The target was a DUF2853 family protein from Bartonella.

Target sequence: MTNDLADIKLYDPKPDEDAVRRLRRRLALVMRNKDASLVSASDKKELERVEKWTQKALGVNEKNAKSAVSKVAEMMSGDNRKSRVTFYYCVAKQLNVLDKI

Starting minibinder sequence: MSARDRADLEIVARNIEAAYDVVNQLNILGDPGLDPYRRRADRIFRRLERVERRIERRGYVLASDVRAARRGARQSQRIFEEAIAYVDRKARQ

All structures and all changes in binding described here were computational predictions, and none was checked by experiment.

## Step 1: Asp21Val

With Asp21Val in its first helix, the binder underperformed the starting sequence in silico by a wide margin. Asp21 had formed a salt bridge with target Arg26 and a hydrogen bond to target Trp53. Valine has neither a charge nor a side-chain hydrogen-bond acceptor, and it merely rested against Arg26. Binder Ile28 also lost contact with target Ala36, and binder Val87 with target Arg32. The missing polar bonds were the likeliest cause, and the starting design remained the parent sequence, the one on which the next substitution was made.

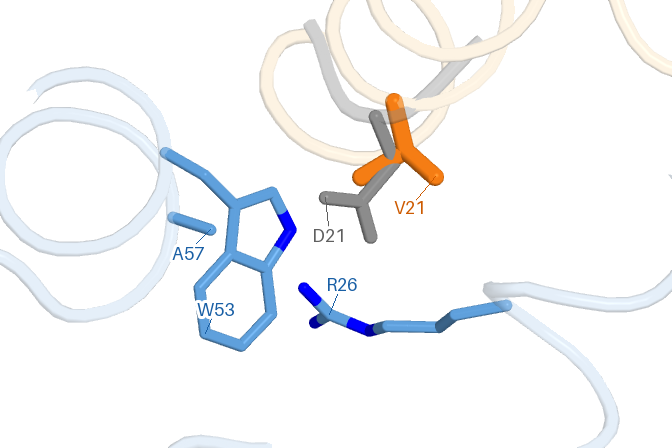
Asp21Val with target Arg26, Trp53 and Ala57, showing the old side chain in gray, the new one in orange and the target residues in blue. Dashes in these pictures mark polar contacts in a single prediction; the text counts only contacts that most of the models share.

## Step 2: Asp88Glu

Asp88Glu, in the binder's third helix, greatly underperformed the parent sequence in silico and was dropped. Asp88 had both packed against target Arg32 and formed a salt bridge with it. Glutamate kept the salt bridge but not the packing, while binder Ala83 lost touch with target Leu29 and binder Val87 with target Arg32. Since the charge was unchanged, the extra methylene group probably disturbed the fit of this helix against the target.

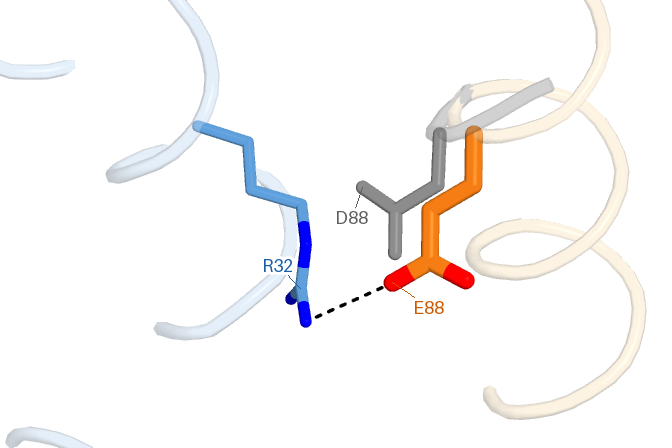
Asp88Glu beside target Arg32.

## Step 3: Ile28Asp

The first-helix substitution Ile28Asp underperformed heavily in silico and was not kept. Ile28 had lain against target Val30 and Ala36, both nonpolar. The variant could not be placed reliably on the target, so its contacts were unknown. A plausible reading was that a carboxylate would have to shed water to occupy this hydrophobic patch and would gain too little in return.

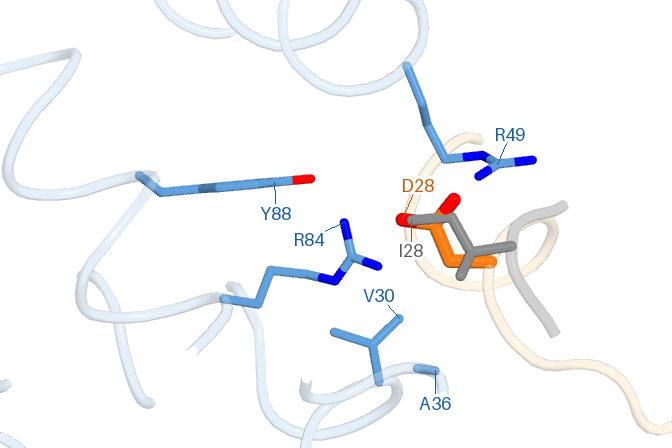
Ile28Asp laid onto the parent's pose, with target Val30, Ala36, Arg49, Arg84 and Tyr88.

## Step 4: Asn15Ala

Asn15Ala, also in the first helix, outperformed the parent sequence in silico and was carried forward. Neither asparagine nor alanine made a lasting contact with the target here, so the contacts did not explain the gain. Alanine favors helices much more than asparagine does, and it may have steadied the helix that carried much of the binding surface.

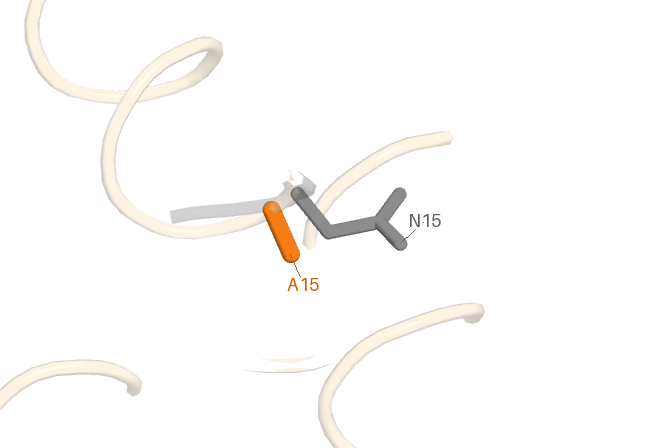
Asn15Ala on the binder, with no target residue near enough to be drawn.

## Step 5: Asp88Gln

Made on the new parent sequence, Asp88Gln underperformed it by a large margin in silico and was discarded. Binder Asp88 had been paired with target Arg32 in a salt bridge, which neutral glutamine cannot form. The modelled complex was too uncertain for new contacts to be read. Together with step 2, the result suggested that this position needed the short reach of aspartate, and probably its charge as well.

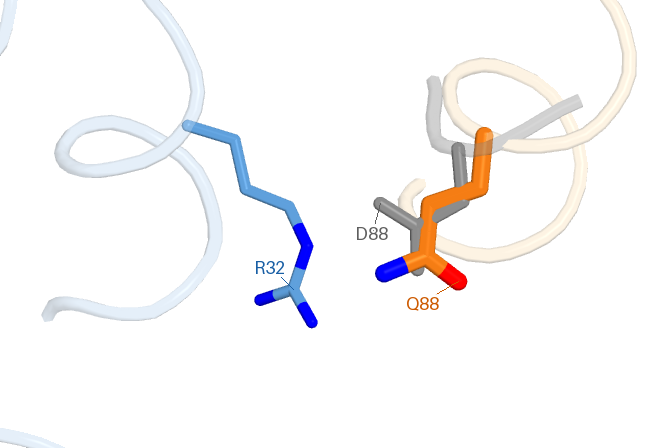
Asp88Gln superimposed on the parent's pose, next to target Arg32.

## Step 6: Asp21Val

Asp21Val was tried again, now alongside Ala15, and it underperformed in silico. As before, a salt bridge to target Arg26 and a hydrogen bond to target Trp53 gave way to simple packing against Arg26. The setback was less severe than in step 1, but seeing it in both backgrounds supported the idea that these polar bonds mattered. The binder kept Asp21.

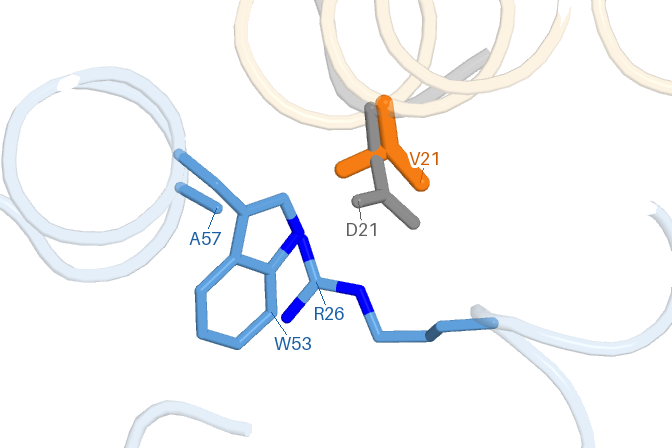
Asp21Val among target Arg26, Trp53 and Ala57.

## Step 7: Gln25Leu

In silico, the first-helix variant Gln25Leu strongly underperformed the parent sequence, so glutamine stayed. Gln25 had hydrogen-bonded to the backbone of target Arg26, Leu29 and Val30 while nestling against target Leu27, Leu29 and Val30. Leucine retained only the packing with Leu27 and Val30, and binder Phe80 lost its contact with target Ala28. The nonpolar side chains around this site could make leucine seem a natural fit, but the target's backbone offered polar partners, and an amide was apparently needed to use them.

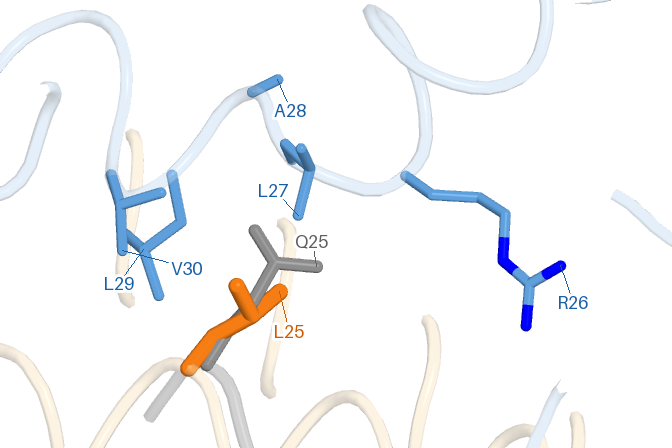
Gln25Leu with the target stretch from Arg26 to Val30.

## Step 8: Asp21Lys

Reversing a binder charge with Asp21Lys gave a variant that underperformed sharply in silico and was set aside. No dependable binding arrangement emerged for it. Lysine could replace neither aspartate's salt bridge to target Arg26 nor its role as an acceptor for target Trp53, and it would be expected to repel the arginine. Like both valine results, this pointed to the value of the carboxylate.

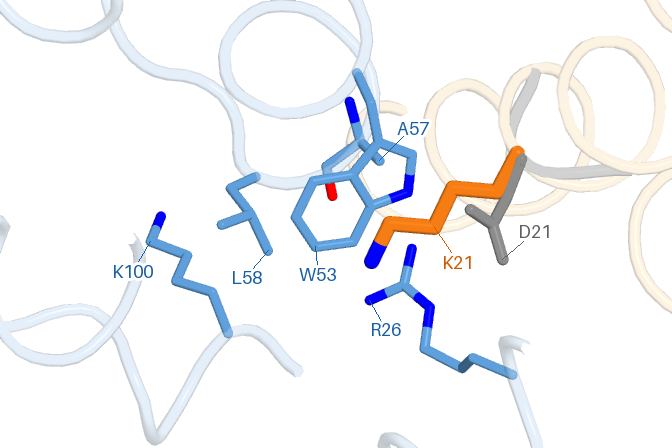
Asp21Lys overlaid on the parent's pose, with target Arg26, Trp53, Ala57, Leu58 and Lys100.

## Step 9: Ile28Leu

Ile28Leu roughly matched the parent sequence in silico. In this parent, binder Ile28 had touched target Val30, Ala36, Arg49 and Arg84, whereas leucine touched only Val30. Elsewhere, binder Arg14 gained a hydrogen bond to the backbone of target Lys100. That bond may have offset the lost packing, or a nonpolar contact with Val30 may have been the main requirement. With no clear gain, Ile28 was retained.

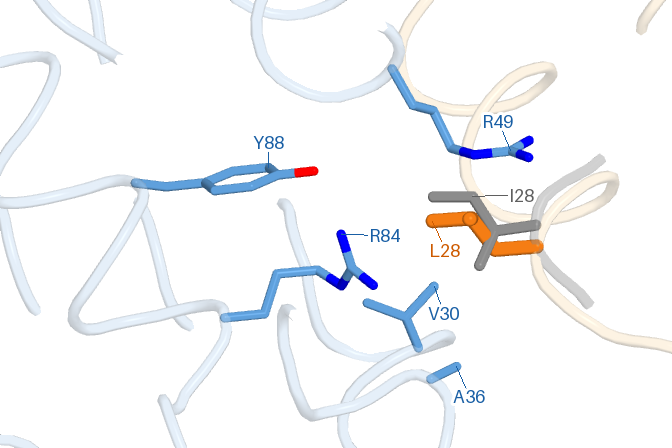
Ile28Leu with target Val30, Ala36, Arg49, Arg84 and Tyr88.

## Step 10: Tyr20Asp

Tyr20Asp, in the binder's first helix, came out about level in silico and was not adopted. The tyrosine had leaned on target Lys52 and Lys56. Aspartate lost Lys52 but still packed against Lys56 and added a salt bridge to it. Salt bridges exposed to water often contribute little, which may be why this exchange of aromatic packing for charge pairing brought no net benefit.

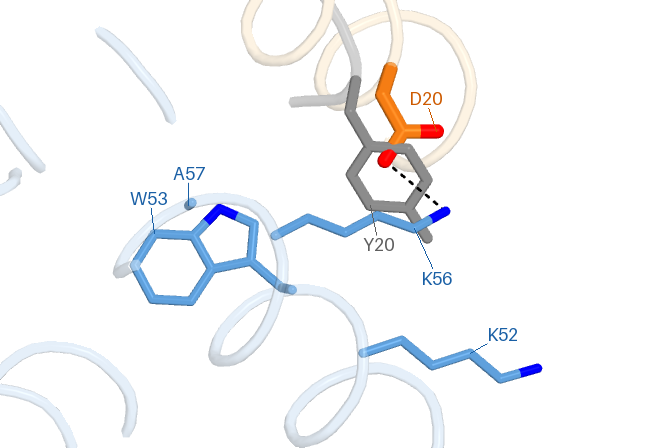
Tyr20Asp near target Lys52, Trp53, Lys56 and Ala57.

## Step 11: Tyr20Glu

A longer acid at the same position, Tyr20Glu, performed on a par with the parent sequence in silico. Glutamate packed against target Lys56 without a salt bridge, and the contact with target Lys52 was again lost. Neither that contact nor the salt bridge therefore seemed essential. Tyr20 remained in the binder.

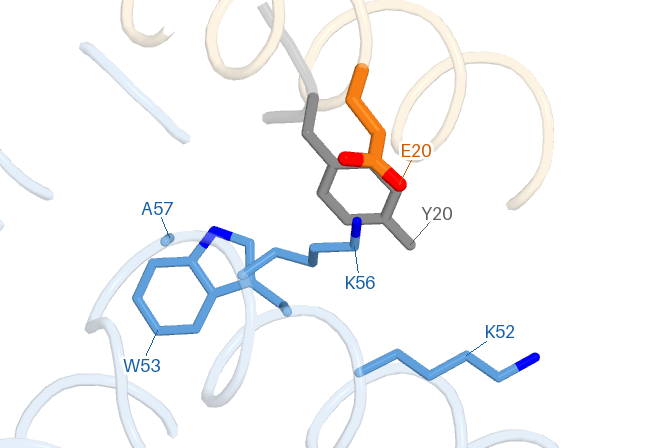
Tyr20Glu near target Lys52, Trp53, Lys56 and Ala57.

## Step 12: Leu26Ala

Shortening a first-helix side chain with Leu26Ala produced a binder that outperformed the parent sequence in silico and replaced it. Leu26 had rested on target Leu29, while alanine had no consistent contact with the target. Binder Arg14 gained a hydrogen bond to the backbone of target Lys100 but also came close to the like charge of target Arg26. The same hydrogen bond had appeared in step 9 without a gain, so the contacts gave no clear explanation. Alanine may have relieved crowding or favored the helix.

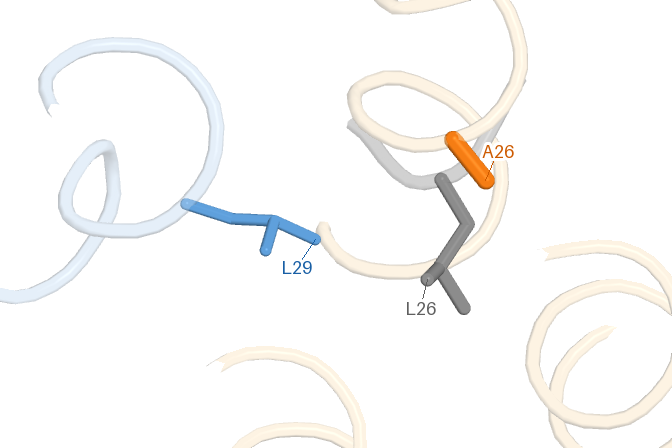
Leu26Ala opposite target Leu29.

## Step 13: Ala83Met

Ala83Met, in the third helix, underperformed in silico against the parent sequence, which now held Ala15 and Ala26. Both alanine and methionine contacted target Leu29, so the larger side chain found no new partner. Meanwhile, the binder's own Leu29 lost its contact with target Ala36. The added bulk may have shifted the binder on the target, and Ala83 was kept.

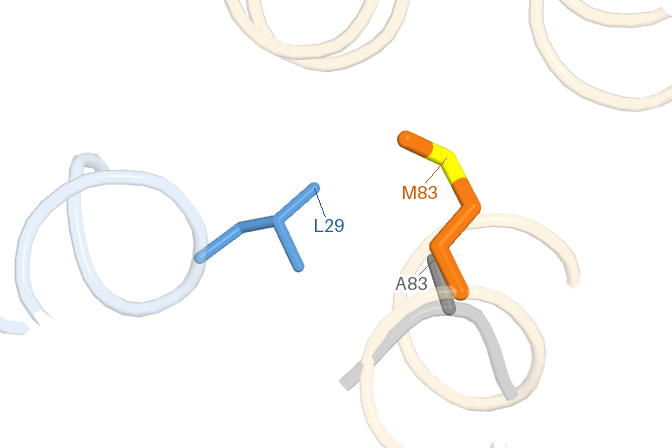
Ala83Met beside target Leu29.

## Step 14: Asn24His

The binder carrying Asn24His in its first helix outperformed the parent sequence in silico, and the substitution was carried forward. Asn24 had only grazed target Arg49, Trp53 and Tyr88. Histidine packed against each of them and hydrogen-bonded to Tyr88. Binder Asp21 also gained packing with target Arg26, although binder Glu17 lost a salt bridge to that arginine. The imidazole ring probably suited this site because it combined a flat packing surface with nitrogens able to form hydrogen bonds.

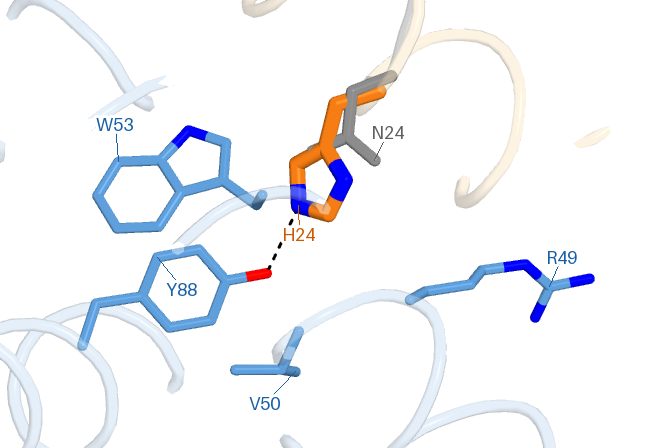
Asn24His with target Arg49, Val50, Trp53 and Tyr88.

## Step 15: Tyr20Asp

Repeated with His24 in place, Tyr20Asp ran about even with the parent sequence in silico. Tyr20 had contacted target Lys52, Trp53 and Lys56, while aspartate touched only Lys56, this time without a salt bridge. Binder Glu17 regained its salt bridge to target Arg26, but binder Asp21 lost its packing there. Binder Arg14 also lost a hydrogen bond to the backbone of target Asp99 and its packing against target Lys100. These shifts appeared to cancel or to matter little, and Tyr20 stayed.

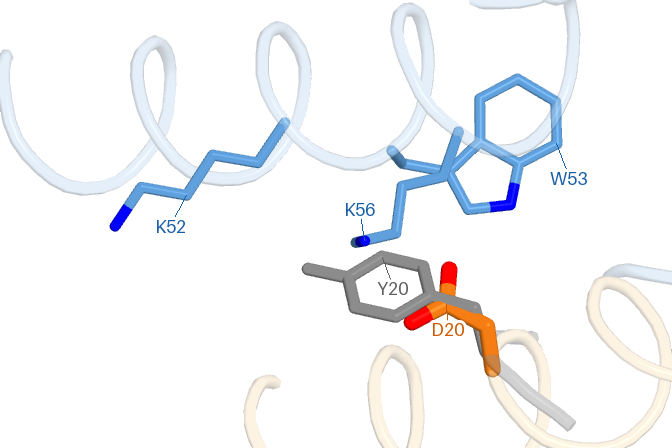
Tyr20Asp with target Lys52, Trp53 and Lys56.

## Step 16: Ile28Val

Ile28Val made no clear difference in silico, leaving the parent sequence unchanged. Though one carbon smaller, valine kept isoleucine's contacts with target Val30, Ala36 and Arg84. Taken with the leucine and aspartate variants, this suggested that hydrophobic character mattered more than exact shape at binder position 28.

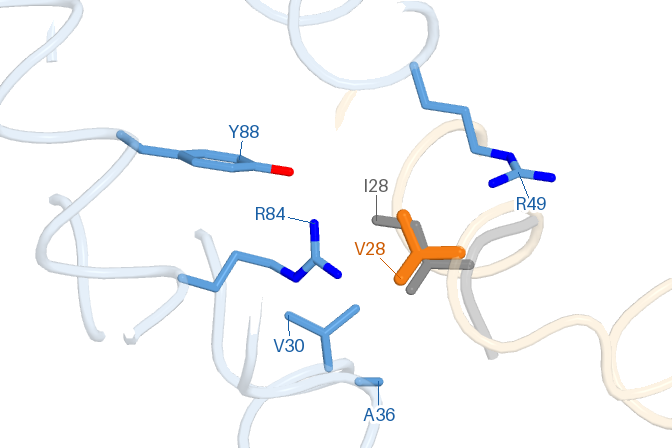
Ile28Val among target Val30, Ala36, Arg49, Arg84 and Tyr88.

## Step 17: His24Ile

With His24Ile, the binder underperformed in silico, and histidine was retained. Isoleucine still touched target Arg49 but lost the packing against target Trp53 and Tyr88, along with the hydrogen bond to Tyr88. Binder Tyr20 parted from target Lys52, and at target Arg26, binder Asp21 lost its packing while binder Glu17 regained its salt bridge. Neither asparagine's polarity nor isoleucine's bulk had equalled histidine, which supported the view that this site favored a polar ring.

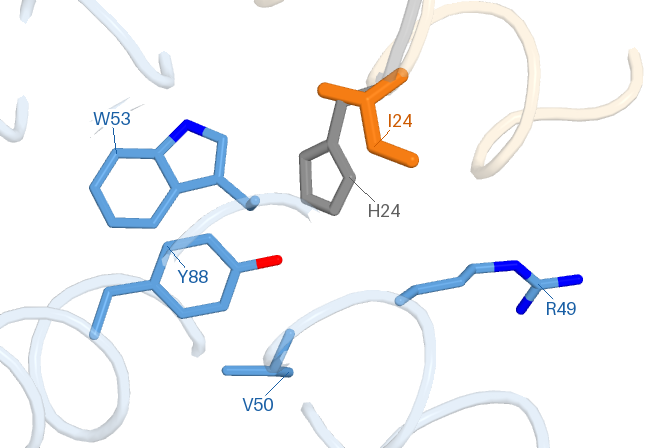
His24Ile with target Arg49, Val50, Trp53 and Tyr88.

## The resulting design

The best design overall combined Asn15Ala, Asn24His and Leu26Ala, and it far outperformed the starting sequence in silico, with a confidently predicted interface.

Final sequence: MSARDRADLEIVARAIEAAYDVVHQANILGDPGLDPYRRRADRIFRRLERVERRIERRGYVLASDVRAARRGARQSQRIFEEAIAYVDRKARQ

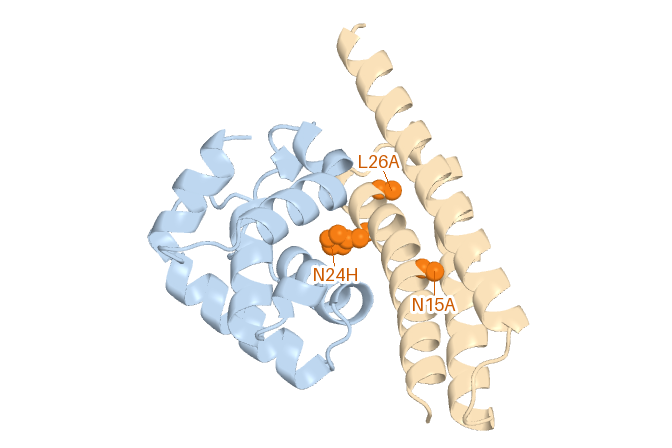
The whole final complex, with the target in pale blue, the binder in pale orange and the side chains that differ from the start as orange spheres.

## What the predictions favored

The predictions favored an interface built on specific polar bonds from the binder's first helix. Binder position 21 called for aspartate, to engage target Arg26 and Trp53. Position 24 did best with histidine, lying against target Arg49, Trp53 and Tyr88, and position 25 with glutamine, bonded to the target backbone. Position 28 needed a branched nonpolar side chain against target Val30, with isoleucine, leucine and valine serving about equally. On the third helix, the preferred partner for target Arg32 was aspartate at binder position 88.

Alanine was favored at binder position 15, away from the target, and at positions 26 and 83, near target Leu29. Binder position 20 was permissive, accepting tyrosine, aspartate or glutamate. The changes to avoid, because they weakened predicted binding, were nonpolar replacements for the binder's Asp21, His24 or Gln25, a positive charge at 21, an acid at 28, added bulk at 26 or 83, and a longer side chain at 88, even one with the same charge.